# Mutants of a nanobody designed against a DUF2384 protein

The target was a DUF2384 domain-containing protein from Verrucomicrobiae.

Target sequence: MKYRSDSSFVHQVRSNAVTGPSDRLREGTDVSEPSAVIARIREGMPMAEFDALAIWLELPDERLAPLLGISRATLHRRRKSGHLESPESERIVRFARLMGRAVEVLGDEPSAREWLRTPAVAFRGESPLSFADTEVGAREVEYLLGRLEHGVFS

Starting nanobody, numbered sequentially rather than by an antibody scheme: EVQLVESGGGLVQPGGSLRLSCAASGFTISDDLMSWVRQAPGKGLEWIGRIQYNGSTDYNPSLKSLVTISRDNSKNTLYLQMNSLRAEDTATYYCARLALLYPGGLLDVRWYWGQGTTVTVSS

The two are predicted to dock like this:
Amino acid sequence: MKYRSDSSFVHQVRSNAVTGPSDRLREGTDVSEPSAVIARIREGMPMAEFDALAIWLELPDERLAPLLGISRATLHRRRKSGHLESPESERIVRFARLMGRAVEVLGDEPSAREWLRTPAVAFRGESPLSFADTEVGAREVEYLLGRLEHGVFS
Amino acid sequence: EVQLVESGGGLVQPGGSLRLSCAASGFTISDDLMSWVRQAPGKGLEWIGRIQYNGSTDYNPSLKSLVTISRDNSKNTLYLQMNSLRAEDTATYYCARLALLYPGGLLDVRWYWGQGTTVTVSS
């Protein structure tokens, strides 16, 4: 674990979510610091972030790309250029944070993955992952996770 | 029917130790995320910690040195060991279950709570 790269946004979010609050204090990095995240989004993230997110969510490229607003043709171009555009990078941040929050609330990565991809009562038969493909839907998913967390921990 | 029944509370002197139990029925405790939460008189709920599906534990940093959560899956029972108790640890202690349920094939995430057991730390 202590040999993981700290330059990747997705890997940093994953590490913080899995290691818990006490280990997060020891690691000391605030991955949610807004100006740093905004800079990464505006710059355009490398395709390595797409790959890291696909691995973390356990989704094939053809399932993840549409969630990021990427067509098959566009994905080919992104792999050639090696970089995502700003709107796609913003969605990387969205889904990485949703996954990290789900891990924190639900206790482990398998439960978080299952929650994110399973049609849910709360979303009238849509999965949280599908529901979060719009900004409004993503906020509702975050709100639900916060209610689950704050109902016990507030 | 799901039930969580806490026990083991009572009067304890400062500096003392106490182990609380939570007997679960209607579900298997290793299948769900199990937590301990407390509420001091006149205060809000305070999360103590949880034990995850694989047995690993996660604690409120302010309480980490004072508490240990464990379970005995053969008895379907969750435990909270508390040490070096202080007057500020006086509270009602609750066992809580976060369950992933599938009513009608749709995922629903719910909290279930026990009745609580009261711990009073006083000279």
């Amino acid at each position: 674990m202590k040999y993981r790269s700290d330059s990747s946004f997705v890997h940093q979010v994953r590490s913080n979510a899995v290691t818990g609050p006490s280990d997060r204090l020891r690691e000391g990095t605030d991955v949610s610091e807004p100006s740093a995240v905004i800079a990464r989004i505006r710059e355009g993230m490398p395709m390595a972030e797409f790959d890291a997110l696909a691995i973390w969510l356990e989704l094939p490229d053809e399932r993840l790309a549409p969630l990021l607003g990427i067509s098959r043709a566009t994905l080919h171009r992104r792999r050639k250029s090696g970089h995502l555009e700003s709107p796609e990078s913003e969605r990387i941040v969205r889904f990485a944070r949703l996954m990290g929050r789900a891990v924190e609330v639900l206790g482990d990565e398998p439960s978080a993955r299952e929650w994110l991809r399973t049609p849910a009562v709360a979303f009238r038969g849509e999965s949280p992952l599908s529901f979060a493909d719009t900004e409004v839907g993503a906020r509702e998913v975050e709100y639900l996770l916060g209610r689950l967390e704050h109902g016990v921990f507030s | 029917e799901v039930q969580l029944v806490e026990s083991g509370g009572g009067l304890v002197q400062p500096g003392g130790s106490l182990r609380l139990s939570c007997a679960a029925s209607g579900f298997t405790i290793s299948d769900d995320l199990m937590s301990w939460v407390r509420q001091a008189p006149g205060k809000g709920l305070e999360w103590i910690g949880r034990i995850q599906y694989n047995g690993s534990t996660d604690y409120n940093p302010s309480l980490k040195s004072l508490v240990t959560i464990s379970r005995d899956n053969s008895k379907n029972t969750l435990y909270l060991q508390m040490n070096s108790l202080r007057a500020e640890d006086t509270a009602t202690y609750y066992c809580a279950r976060l369950a992933l349920l599938y009513p009608g094939g749709l995922l629903d995430v719910r909290w279930y709570w026990g009745q609580g057991t009261t711990v009073t730390v006083s000279s």

All structures and binding effects here were computed, and experiments might show something different.

## 1. Leu98Phe + Leu106Tyr

Following Leu98Phe + Leu106Tyr, the complex was predicted to be far less stable than that of the parent, the best design so far. In the binder's CDR3, Leu98 had grazed target Val105 and Leu106, while binder Leu106 had rested against target Pro119, Val121 and Gly125. The mutant could not be placed reliably, so the effect of each new ring was unknown, and both mutations were dropped.

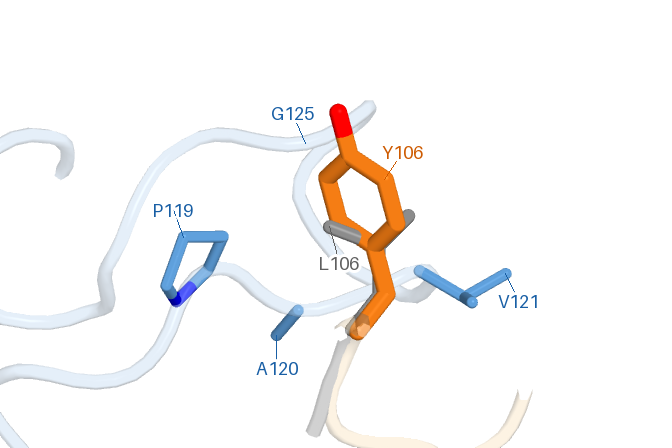
Binder Leu106Tyr, with the old side chain gray, the new one orange, and target Pro119, Ala120, Val121 and Gly125 blue. Here and below, any dashes link polar atoms that lie close in one sampled model; the text counts only contacts that most of the models share.

## 2. Gln52Asn + Gly105Leu

With Gln52Asn + Gly105Leu, predicted affinity increased over the parent's. In CDR2, the shorter Asn52 brushed target Gly107, as glutamine had. In CDR3, Gly105 had lacked a steady contact, and leucine just reached target Pro119. Such faint contacts did not explain the gain. This mutant became the parent.

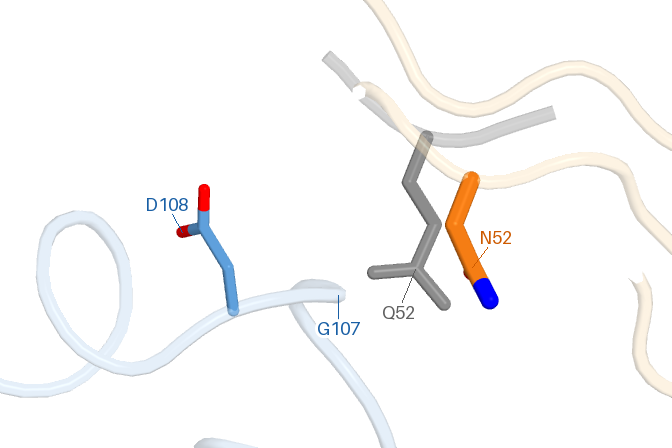
Binder Gln52Asn beside target Gly107 and Asp108.

## 3. Tyr53Ser + Tyr102Arg

The Tyr53Ser + Tyr102Arg mutant was expected to bind about as well as the parent. Tyr53 in CDR2 had hydrogen-bonded to the backbone of target Leu106 and lain against target Gly107 and Asp108; serine kept only a light touch on Asp108. In CDR3, Arg102 replaced tyrosine's hydrogen bond and packing with a salt bridge to the same partner, target Glu114. The charge pair may have offset the lost contacts. The parent was retained.

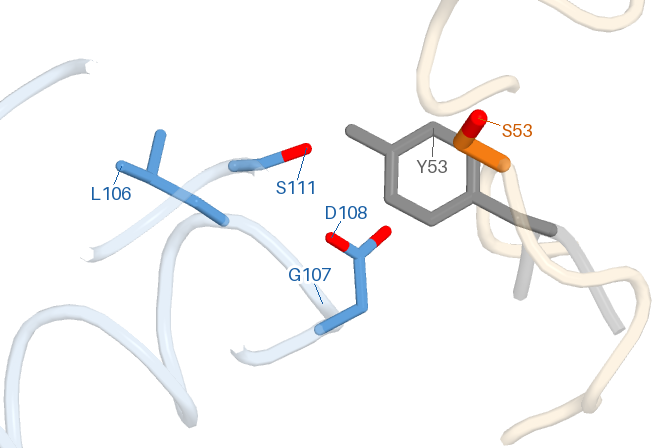
Binder Tyr53Ser with target Leu106, Gly107, Asp108 and Ser111.

## 4. Tyr53Met + Asp58Ser

Under Tyr53Met + Asp58Ser, the modelled interaction was strongly disfavoured. Methionine lacked the hydroxyl that binder Tyr53 had offered the target backbone, and serine shortened Asp58, a CDR2 side chain that had leaned on target Pro21. No dependable binding geometry emerged to show which mattered more, and neither mutation was kept.

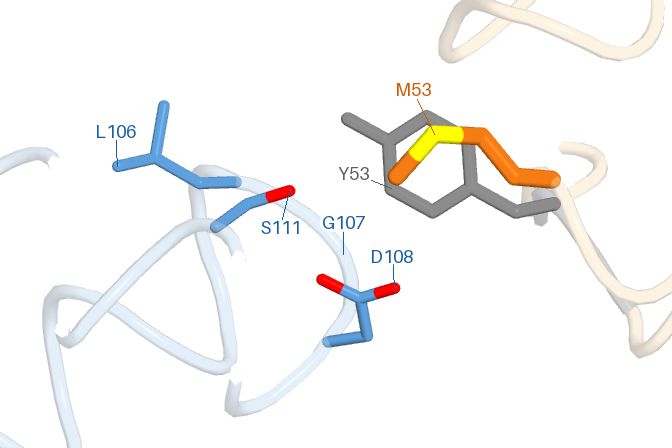
Binder Tyr53Met, laid onto the parent's pose, with target Leu106, Gly107, Asp108 and Ser111.

## 5. Thr57Tyr + Asp58Tyr

Against the parent, Thr57Tyr + Asp58Tyr gave far weaker predicted binding. In CDR2, Thr57 had made no lasting contact, whereas Asp58 had met Pro21 in a target helix. Two adjacent aromatic rings may have been hard to accommodate there, although the mutant's placement was too uncertain to confirm this. The parent stood.

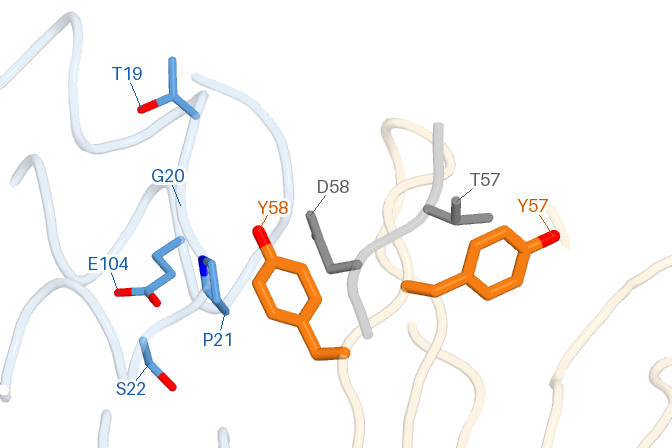
Binder Thr57Tyr + Asp58Tyr near target Thr19 to Ser22 and Glu104.

## 6. Tyr59Asn + Val109Leu

After Tyr59Asn + Val109Leu, the computed complex was much less stable. Tyr59 in CDR2 had only skimmed target Ser22, while Val109 in CDR3 had made a hydrophobic contact with target Leu148. Leucine preserved that chemistry but reached further, perhaps too far; losing the tyrosine ring could equally have unsettled CDR2. The mutant had no trustworthy pose and was set aside.

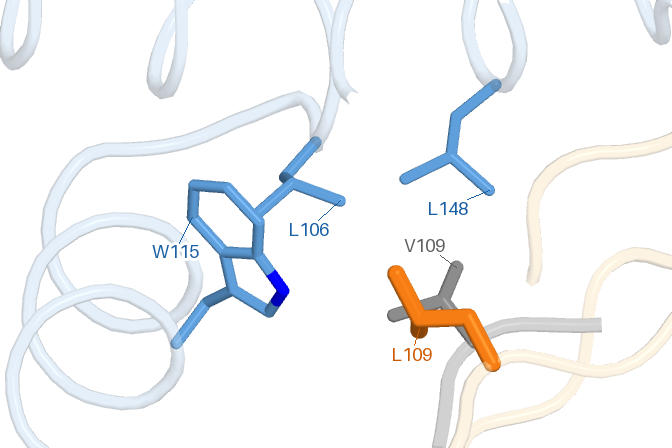
Binder Val109Leu among target Leu106, Trp115 and Leu148.

## 7. Thr57Ile + Leu98Tyr

Following Thr57Ile + Leu98Tyr, predicted affinity fell far below the parent's. Binder Thr57 had had no steady partner, and binder Leu98 had lightly touched target Val105 and Leu106. As in mutant 1, an aromatic residue at 98 accompanied the loss of a well-defined complex, suggesting limited room beside these nonpolar residues, though each case included a second mutation. The parent was kept.

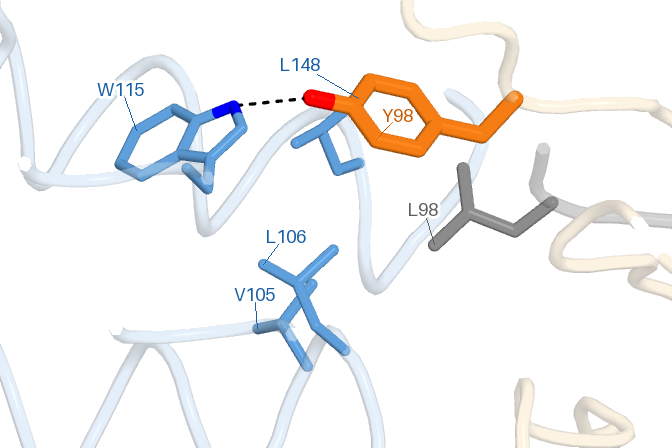
Binder Leu98Tyr with target Val105, Leu106, Trp115 and Leu148.

## 8. Tyr102Lys + Leu106Ile

The Tyr102Lys + Leu106Ile mutant was expected to bind far more weakly than the parent. Lysine removed the ring and hydroxyl that had engaged target Glu114, although it could in principle have paired with that acid. Isoleucine moved the branch of binder residue 106 nearer the backbone, possibly spoiling its fit on target Pro119 and Val121. No reliable structure was obtained to test either idea, and the pair was discarded.

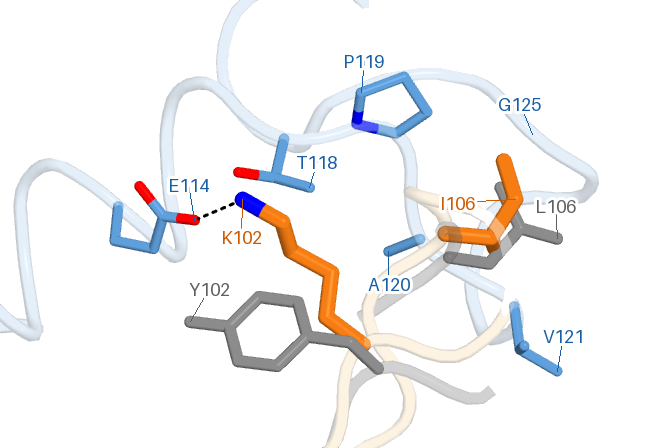
Binder Tyr102Lys + Leu106Ile with target Glu114, Thr118 to Val121 and Gly125.

## 9. Tyr53Lys + Asp108Asn

Under Tyr53Lys + Asp108Asn, the predicted interaction was essentially unaffected. Binder Lys53 exchanged tyrosine's contacts for a salt bridge to target Asp108 and a hydrogen bond to target Ser111. Binder Asn108 lay against target Val121 as aspartate had, so that contact apparently needed no charge. Elsewhere, binder Leu106 gained target Gly125, but binder Leu33, Val37 and Leu45 lost their packing against target Gly107, Val152 and Phe153, respectively. Gains and losses may have cancelled, and the parent remained.

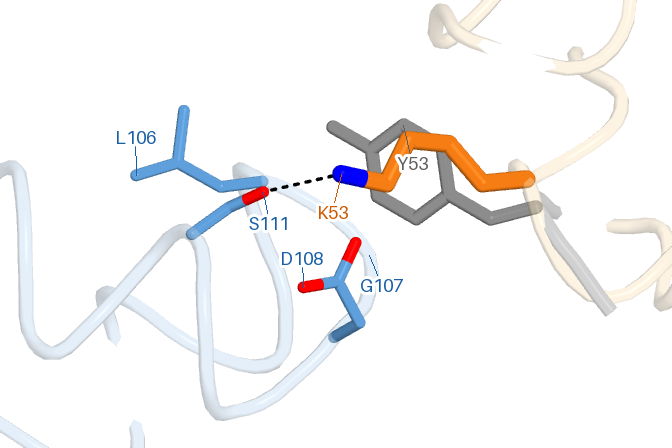
Binder Tyr53Lys beside target Leu106, Gly107, Asp108 and Ser111.

## 10. Tyr53Arg + Tyr102Arg

Compared with the parent, Tyr53Arg + Tyr102Arg was computed to bind more weakly. Binder Arg53 hydrogen-bonded to target Ser111 without forming a salt bridge to target Asp108. Binder Arg102, which had paired with target Glu114 in mutant 3, now found no steady partner. A nearby acid thus did not guarantee a charge pair. New packing by binder Asn52, Asn54 and Leu98 apparently failed to compensate for the two tyrosines, and the mutant was dropped.

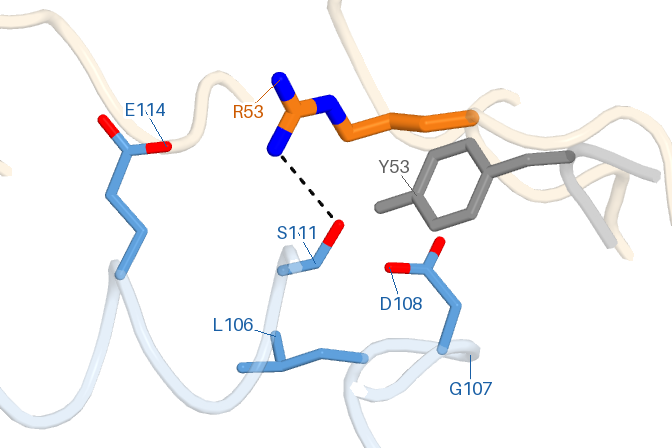
Binder Tyr53Arg with target Leu106 to Asp108, Ser111 and Glu114.

## 11. Leu33Pro + Val109Tyr

Following Leu33Pro + Val109Tyr, the modelled complex was far less stable. Leu33 in CDR1 had sat against target Leu106 and Gly107, and binder Val109 against target Leu148. Proline could have distorted the backbone, while tyrosine, like leucine earlier, may have been too large for position 109. With no convincing pose, the causes stayed unresolved. The parent was unchanged.

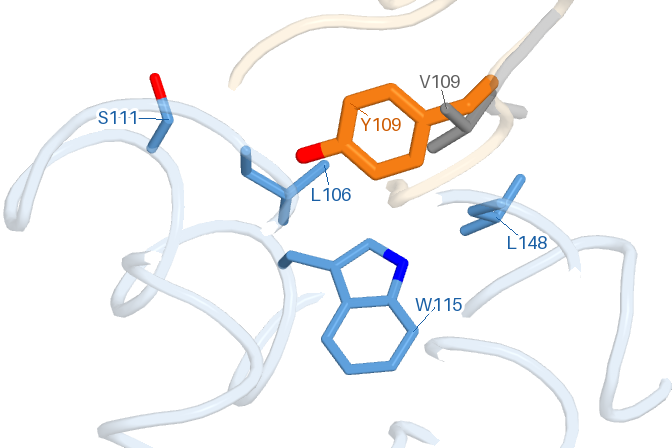
Binder Val109Tyr, laid onto the parent's pose, with target Leu106, Ser111, Trp115 and Leu148.

## 12. Tyr53Asn + Trp111Ser

With Tyr53Asn + Trp111Ser, predicted affinity decreased sharply. Trp111 in CDR3 had hydrogen-bonded to the backbone of target Leu148 and covered target Gly151, a dual role that a small serine was unlikely to fill. Since mutants 3 and 9 had tolerated losing binder Tyr53, removal of the indole seemed the likelier cause. No secure placement was found, and neither mutation was carried forward.

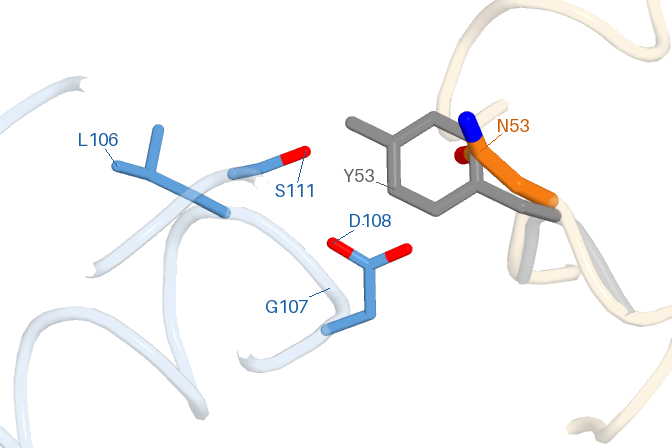
Binder Tyr53Asn, laid onto the parent's pose, near target Leu106, Gly107, Asp108 and Ser111.

## 13. Tyr53Ser + Leu107Ile

The Tyr53Ser + Leu107Ile mutant was expected to bind more strongly than the parent. In CDR3, Ile107 kept leucine's backbone-to-backbone hydrogen bonds with target Pro119 and Val121, and extended its packing from target Trp115 and Thr118 to include Glu114 and Ala120. Its neighbour, binder Leu106, gained target Ala120 and Gly125. Beta-branched residues favour extended backbones, which may have suited this strand-like pairing.

As in mutant 3, binder Ser53 only grazed target Asp108, and binder Asn52 took over from Leu33 against target Gly107. The contacts pointed to isoleucine, but it was not tested alone. Both mutations entered the new parent.

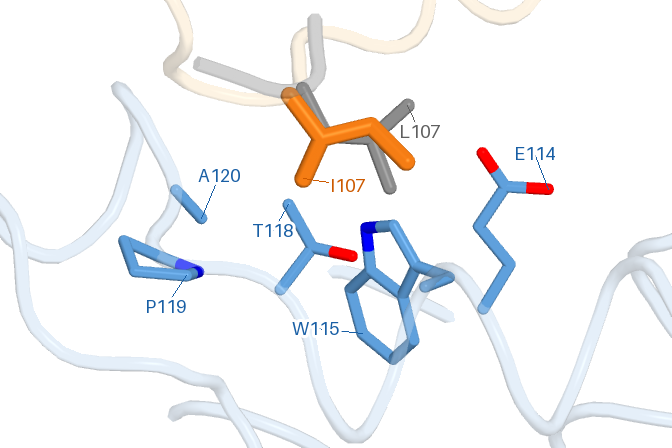
Binder Leu107Ile with target Glu114, Trp115 and Thr118 to Ala120.

## 14. Leu105Gly + Leu106Trp

Under Leu105Gly + Leu106Trp, the computed interaction was favoured over the parent's. Binder residue 105, back to its starting glycine, still just touched target Pro119. Binder Trp106 retained leucine's contacts with target Pro119, Ala120, Val121 and Gly125 and added Arg124. The broad indole plausibly covered more of this target loop, and a flexible glycine next door may have helped it settle. This mutant became the parent.

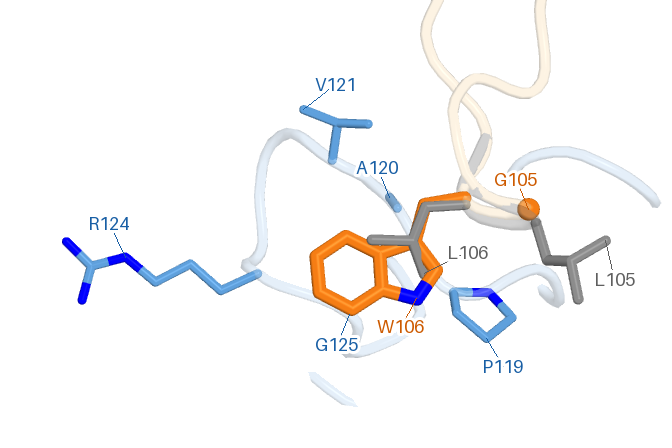
Binder Leu105Gly + Leu106Trp with target Pro119 to Val121, Arg124 and Gly125.

## 15. Arg50Asn + Trp106Ile

Relative to the parent, Arg50Asn + Trp106Ile gave far weaker predicted binding. Arg50 in CDR2 had rested on target Pro21 and hydrogen-bonded to the backbone of target Glu104, a span probably beyond asparagine. Isoleucine gave up the indole's coverage of the target loop and, as in mutant 8, appeared in a complex with no reliable geometry. Either mutation could have been responsible, and the parent was retained.

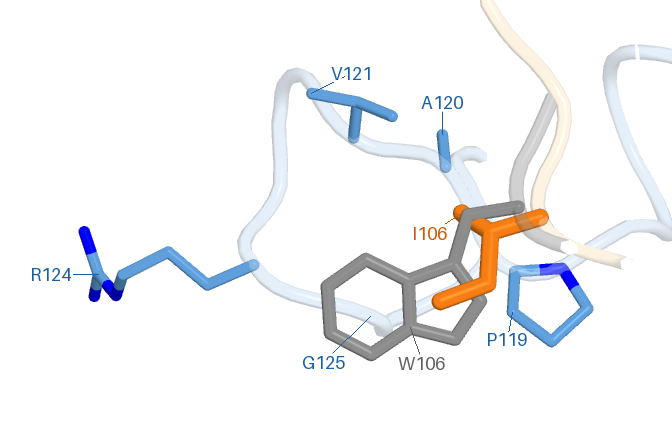
Binder Trp106Ile with target Pro119 to Val121, Arg124 and Gly125.

## The resulting design and the target's preferences

Mutant 14 ranked best overall, with a confidently modelled interface and far better predicted binding than the start. It differed from the start by Gln52Asn + Tyr53Ser + Leu106Trp + Leu107Ile.

Final nanobody: EVQLVESGGGLVQPGGSLRLSCAASGFTISDDLMSWVRQAPGKGLEWIGRINSNGSTDYNPSLKSLVTISRDNSKNTLYLQMNSLRAEDTATYYCARLALLYPGGWIDVRWYWGQGTTVTVSS

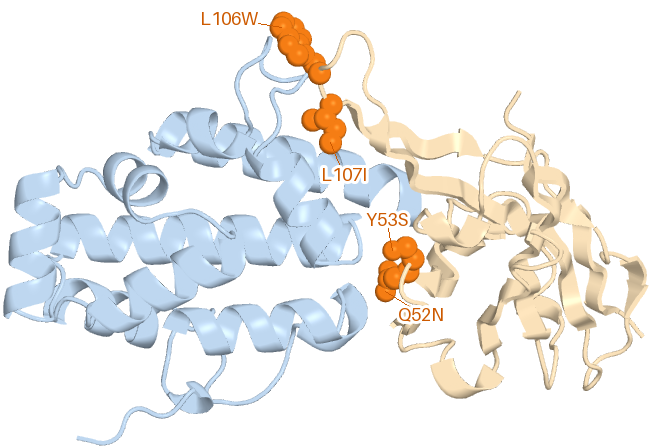
The whole final complex, with the target pale blue, the binder pale orange, and side chains that differ from the start as orange spheres.

The predictions favoured a CDR3 that paired its backbone with target Pro119 and Val121, carrying a broad tryptophan at 106 and a branched, nonpolar isoleucine at 107. They also favoured keeping binder Tyr102 to hydrogen-bond with target Glu114, a compact Val109 against target Leu148, and Trp111 to bond to that leucine's backbone. Outside CDR3, the binder's long Arg50 reached target Glu104 and shared Pro21 with binder Asp58, while binder Leu33 met target Leu106. Framework Trp47 and Trp113 covered target Gly151 to Phe153. A small serine sufficed at binder position 53.

Because mutations came in pairs, the warnings were tentative. The predictions argued against binders with aromatics at 98, isoleucine at 106, larger residues at 57 or 109, proline at 33, arginines at both 53 and 102, or replacements for Arg50, Asp58, Tyr59 or Trp111.